Fitting a minibinder to a bacterial toxin

How do you bind a surface that is both oily and charged? Our target, a bacterial toxin, presents strands and a stretch of helix where aliphatic and aromatic side chains lie among acidic ones. Burying the hydrocarbon is favorable, but any carboxylate or backbone group that loses its water in the process needs a new partner.

Here is the target sequence: MKTYSWDTKKNETLKKLRGISFEEIVYYLSAGHLMDVIDNNKYPDQSIFVIEMNKYIYLVPFKETENQITLITIFKSRKATKKYLKSRK

And here is our starting minibinder, 67 residues long: MSKREQKQELKESLIRLMRMFIRLFIKLIKLIAEGKKGNARKIARVRRKMGVLAFLMLNVKQQLKQQ

The binder meets the toxin with two helices. The first runs along target residues A31 to D36, while the second crosses the strands, reaching from target D39 and E64 to the toxin's N-terminus. Every structure and outcome here comes from computation, and none from experiment. We compare each mutant with the template, meaning the best design so far, and mutations always refer to the binder.

We begin with Q6R, which scores about level with the template. The glutamine, early in helix 1, has no steady partner, and arginine only grazes target S30 and A31. A salt bridge appears elsewhere, between binder R45 and target D39, but brings no clear advantage, so we keep the starting design.

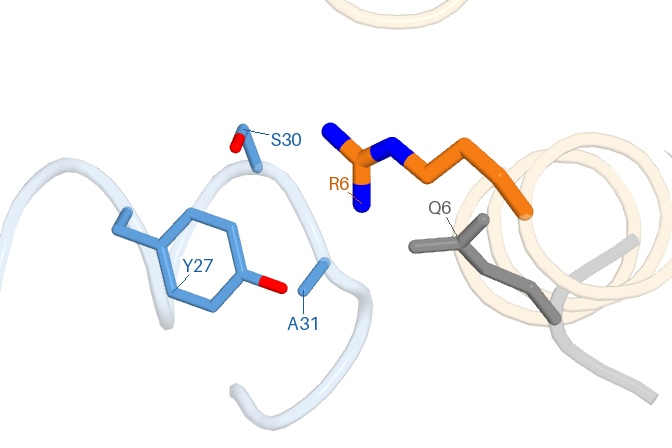
Q6R near target Y27, S30 and A31, with the old side chain gray, the new one orange and target residues blue. Here and below, any dashes link polar atoms that lie close in one sampled model; the discussion ignores those that don't recur across predictions.

Q6G, L17V and M20F together give a predicted loss. In helix 1, M20 lies across target L34, M35 and D36, whereas phenylalanine reaches only D36. Valine gives up a light touch on target L34, and position 6 still has no partner. A rigid ring may fit poorly here, and glycine and valine may weaken the helix, but we cannot separate these effects.

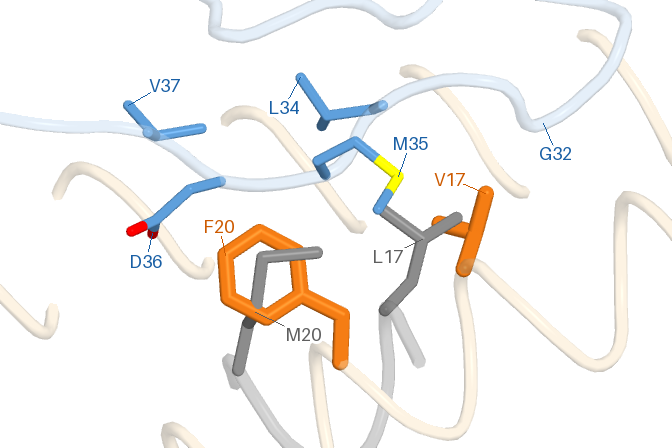
M20F and L17V beside target G32, L34, M35, D36 and V37.

With R48E, K49Y and F55W in helix 2, predicted affinity falls sharply. In the template, R48 rests against target E64, K49 forms a salt bridge with target D39, and F55 meets target K2, Y4 and I69. The mutant cannot be placed reliably. Removing two positive charges and adding a negative one beside acidic residues is a plausible cause.

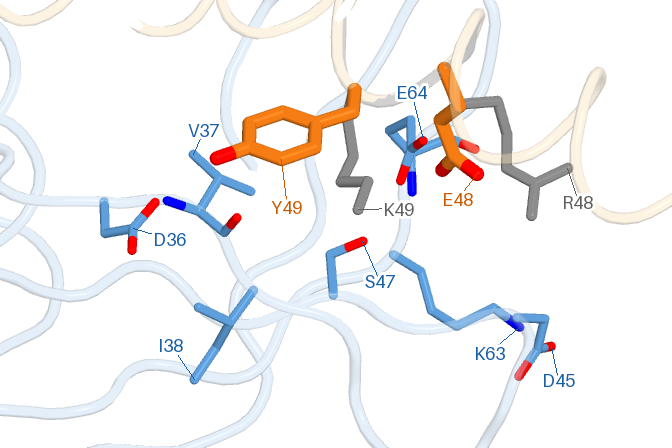
K49Y and R48E laid onto the template's pose, near target D36, V37, D45 and E64.

The combination M20R, R23M and R48F scores far below the template. With no dependable binding mode, we can reason only from the old contacts. It puts a charge where methionine covers target L34 and M35, and removes arginines near target D36 and E64. Either mismatch could contribute.

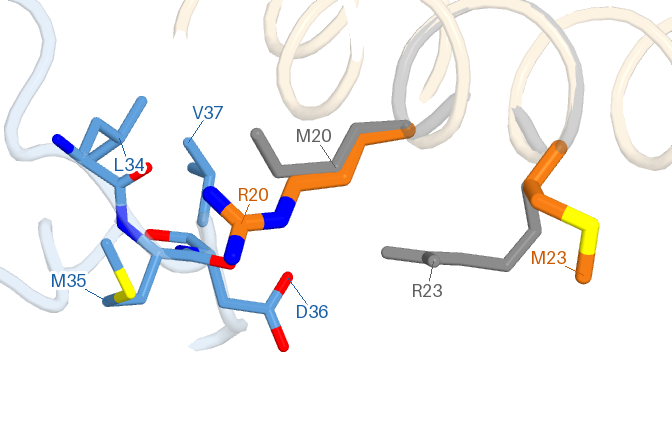
M20R and R23M overlaid on the template's pose, with target L34 to V37.

E9D, R23Q and F55W are jointly predicted to be harmless, though no improvement. The shorter side chains at 9 and 23 lose only glancing contacts with target H33 and D36, and tryptophan keeps phenylalanine's partners, target K2, Y4 and I69. Since F55W is tolerated here, suspicion for its earlier combination shifts toward R48E and K49Y.

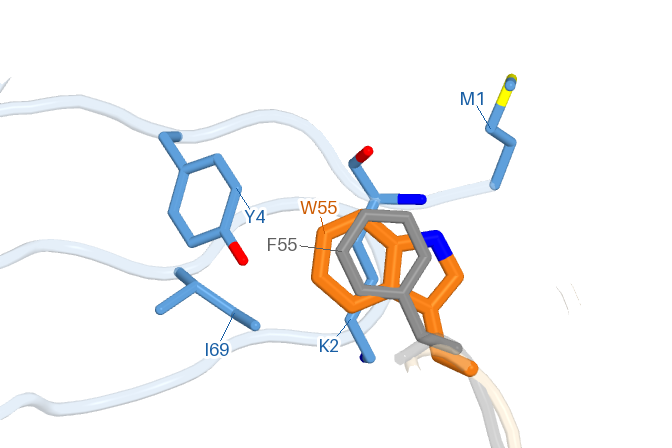
F55W among target M1, K2, Y4 and I69.

Now take S13L alone, and predicted affinity falls. This helix 1 serine makes a hydrogen bond to the backbone of target G32. Leucine still touches that glycine but has no hydroxyl to offer, so the likely cost is a backbone group left without its partner.

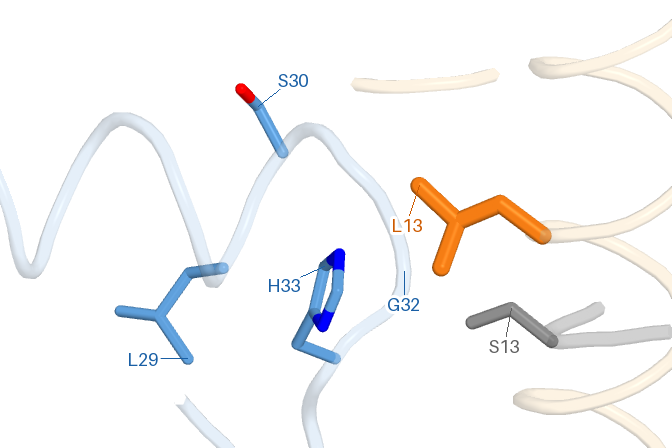
S13L facing target L29, S30, G32 and H33.

The mutant carrying R23Q, R45W and R48M scores below the template. Tryptophan settles against target D39, which R45 only brushes, methionine maintains the contact with target E64, and glutamine loses touch with target D36. There is still packing, then, but three arginines have gone from an acidic neighborhood, and weaker electrostatic attraction may explain the result.

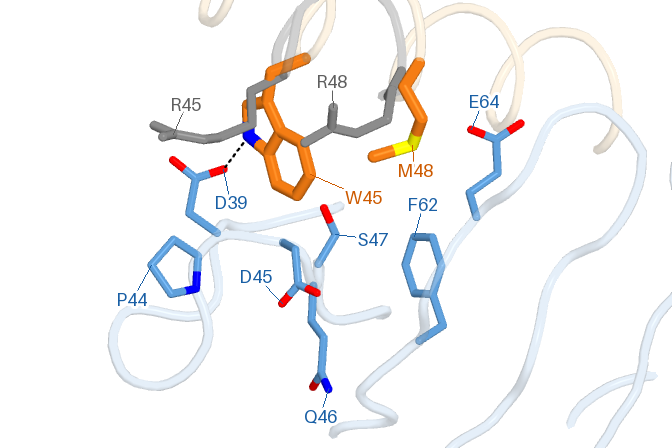
R48M and R45W near target D39, P44, D45 and E64.

R23K leaves predicted affinity essentially unchanged. Lysine keeps the charge on helix 1 and loses a faint contact with target D36, which apparently contributes little in this template. We stay with arginine.

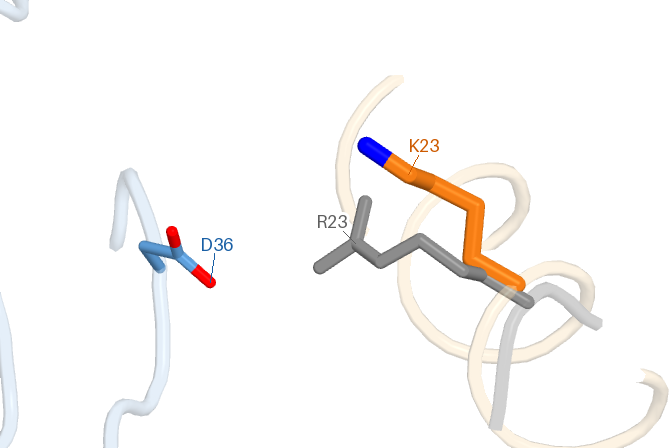
R23K opposite target D36.

For L17A, F55A and Q62E, the result is a predicted loss. Alanine 55 leaves target K2, Y4 and I69 behind, alanine 17 no longer reaches target L34, and position 62 has no steady partner either way. Binder R45 gains a salt bridge to target D39, but binder R16 now approaches the like charge of target R88. Lost packing and repulsion could both be involved.

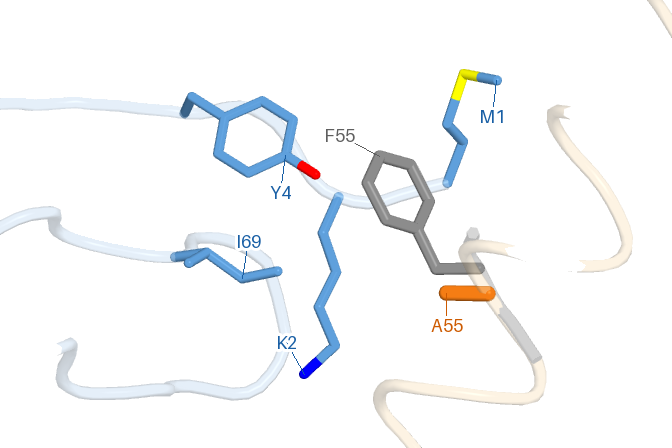
F55A beside target M1, K2, Y4 and I69.

The single mutation V52K is predicted to be very harmful. This helix 2 valine sits against target F49, F62 and E64. You might expect lysine to pair with the glutamate, yet no trustworthy complex emerges. Probably a long, charged side chain cannot be accommodated against the two aromatic rings.

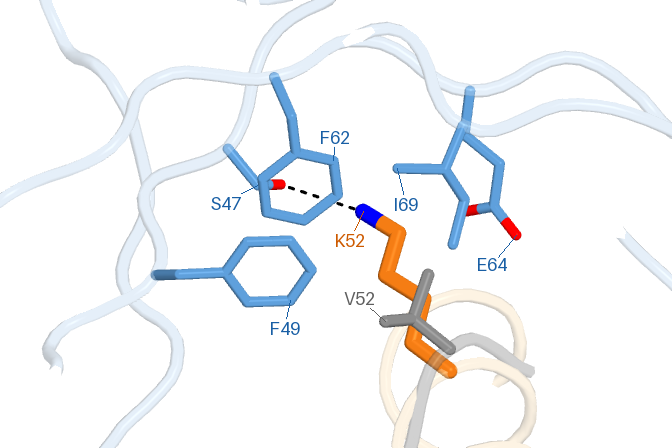
V52K with target S47, F49, F62, E64 and I69.

Combine M20L, V52A and F55A, and predicted affinity rises. Leucine retains methionine's contacts with target L34, M35 and D36. Alanine 52 touches target F62 while its backbone hydrogen-bonds to target E64, and alanine 55 keeps only target K2. Elsewhere, binder S13 trades its packing against target G32 for a hydrogen bond to the backbone of target S30, and binder R48 and K49 pick up target D45 and I38, respectively.

Smaller side chains may let helix 2 settle closer, but no single mutation can take the credit. Notice that F55A has now appeared in both a loss and a gain. All three mutations go forward into the new template.

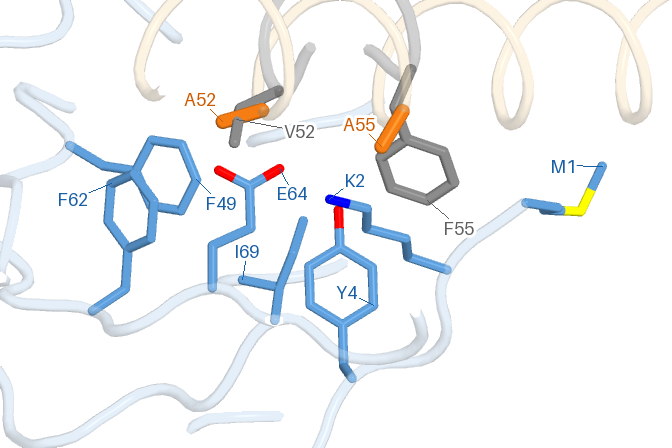
V52A and F55A with target K2, Y4, F49, F62 and E64.

On this template, R45Q gives a predicted loss. The helix 2 arginine only skims target D39 and P44, and glutamine actually makes fuller contact with that aspartate. Packing therefore does not explain the result. Charge might, since attraction to a carboxylate does not require close contact.

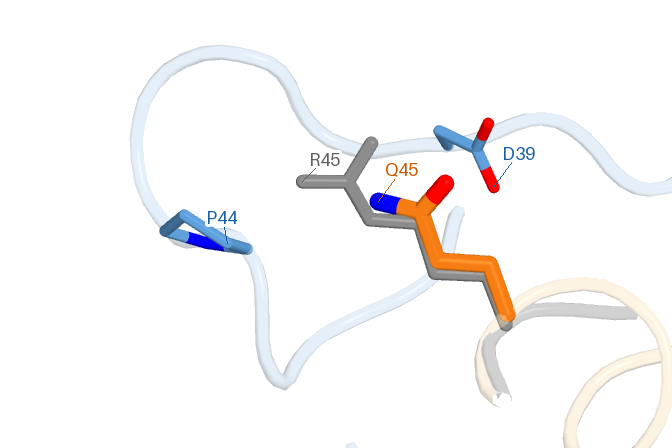
R45Q next to target D39 and P44.

L58F scores below the template. Late in helix 2, the ring lies against target M1, which leucine hardly reaches. Binder L17 also gains contact with target L34, but binder V60 comes away from target S30. The bulkier residue may shift the binder, though these contacts offer no clear explanation.

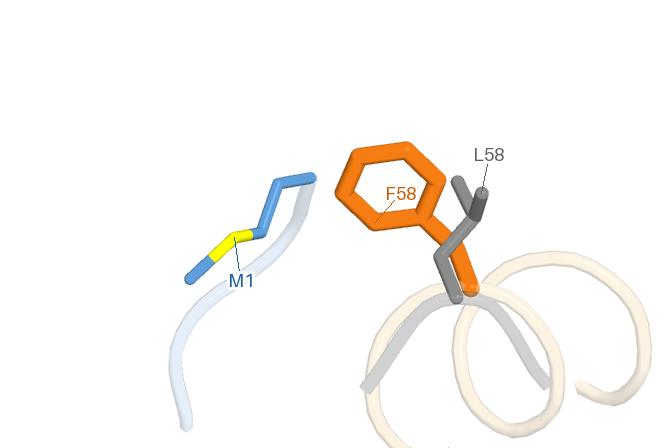
L58F alongside target M1.

Making R48H, L53K and V60I together brings a large predicted loss, and the binder's position becomes uncertain. In the template, these helix 2 residues all have partners: R48 hydrogen-bonds to the backbone of target P44 and touches D45, L53 covers target V37, and V60 meets target S30. Lysine against a valine looks costly, although losing the arginine could matter as well.

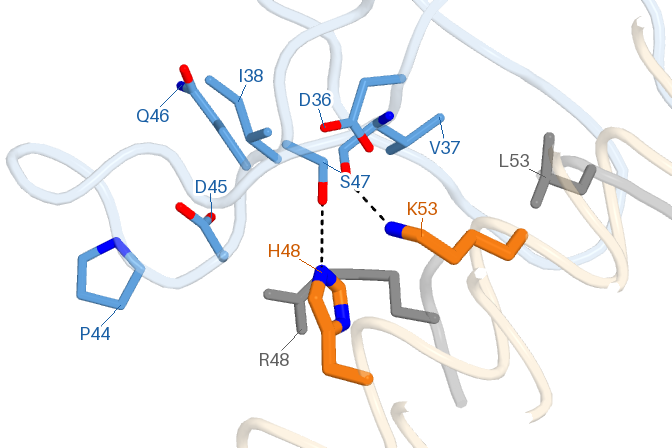
R48H and L53K near target V37, I38, P44 and D45.

L20F, A55S and L56Q, as a set, are predicted to be strongly harmful. The model yields no reliable arrangement, so consider what is replaced. Binder L56 nestles against target Y4 and L29, where a polar amide would probably be a poor substitute. The ring at 20 may disturb packing along target L34 to D36, and serine alters the contact with target K2.

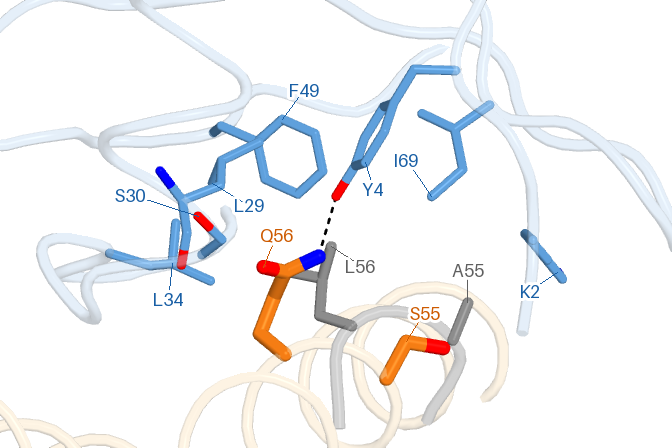
L56Q and A55S among target K2, Y4, L29 and F49.

We return to Q6R, which this time scores above the template. Where glutamine has no steady contact, arginine lies against target Y27 and hydrogen-bonds to target S30. Along the same helix, binder E9 gains a hydrogen bond to target Y27, S13 meets target A31, and L17 meets target L34. The same mutation is neutral in the starting design, so the three intervening mutations presumably position helix 1 to use it. Q6R joins the template.

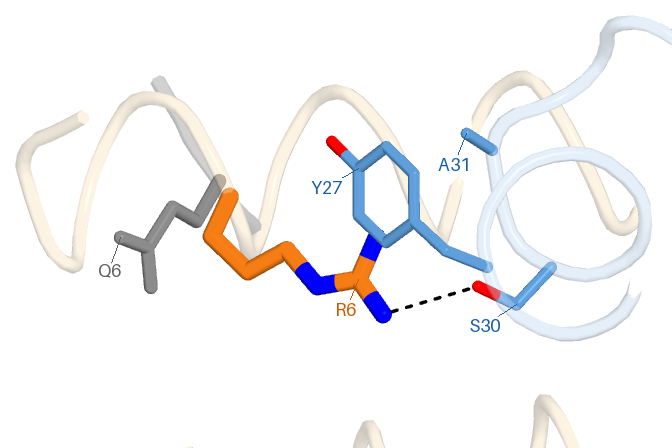
Q6R with target Y27, S30 and A31.

With L20F, L53W and L56Y, predicted affinity falls steeply, and no credible complex remains. In the template, L20 covers target L34 to D36, L53 covers target V37, and L56 meets target Y4, L29 and F49. The replacements are still largely hydrophobic, which suggests that their combined bulk and shape are the problem.

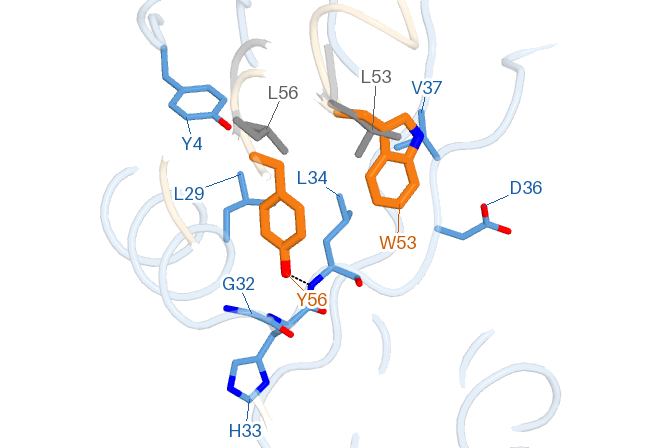
L56Y and L53W facing target Y4, L29, L34 and V37.

The mutant with F21Y, N59Y and V60I scores far below the template. In helix 2, N59 touches target M1 and hydrogen-bonds to the backbone of target K2, whereas tyrosine lies against target V26 and S30. Position 21 stays without a steady partner, and position 60 keeps target S30. Binder E9 also loses its bond to target Y27, and binder L56 parts from target F49. N59Y is the natural suspect, though it is not tested alone.

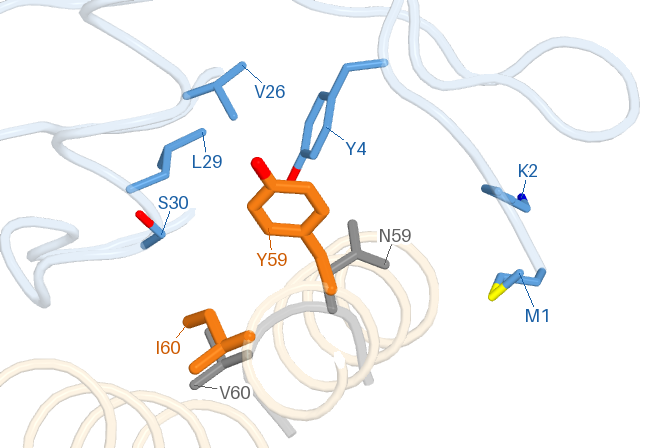
N59Y and V60I near target M1, K2, V26 and S30.

The best design therefore carries Q6R, M20L, V52A and F55A. It scores far above the start, and its interface is predicted with confidence.

Its sequence is: MSKRERKQELKESLIRLMRLFIRLFIKLIKLIAEGKKGNARKIARVRRKMGALAALMLNVKQQLKQQ

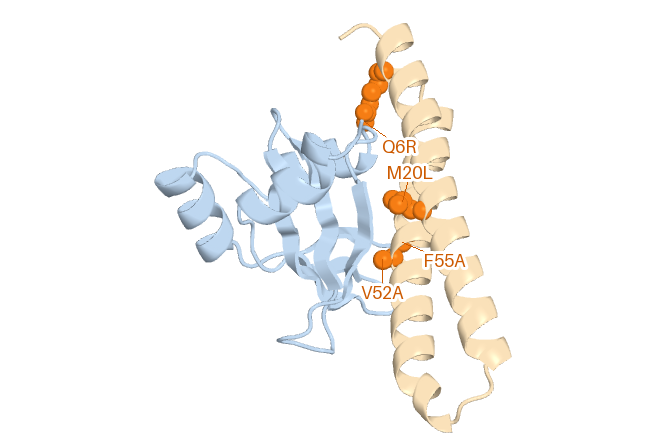
The final complex, with the target pale blue, the binder pale orange and side chains that differ from the start as orange spheres.

So what does this toxin want from a binder? The predictions favor a center of modestly sized aliphatic side chains: leucine at 20 against target L34 to D36, at 53 against target V37, and at 56 against target Y4, L29 and F49. Alanines at 52 and 55 are favored as a package with leucine 20.

Around that center, they favor well-placed polar groups. Binder S13, R16, R48 and N59 all hydrogen-bond to the target's backbone, and in the final setting binder R6 and E9 engage target S30 and Y27. Positive charge at binder 45, 48 and 49 suits the acidic region around target D39 and D45. Binder R23 also ends up paired with target D36, although lysine serves equally well in the starting design.

The clearest things to avoid, each predicted from a single mutation, are lysine at 52, leucine in place of serine 13, glutamine in place of arginine 45, and phenylalanine at 58. The combined mutants also caution against aromatic or polar replacements for the central leucines, and against removing positive charge that faces the target's acids. A side chain is best judged in its setting, because its predicted value can change with the rest of the binder.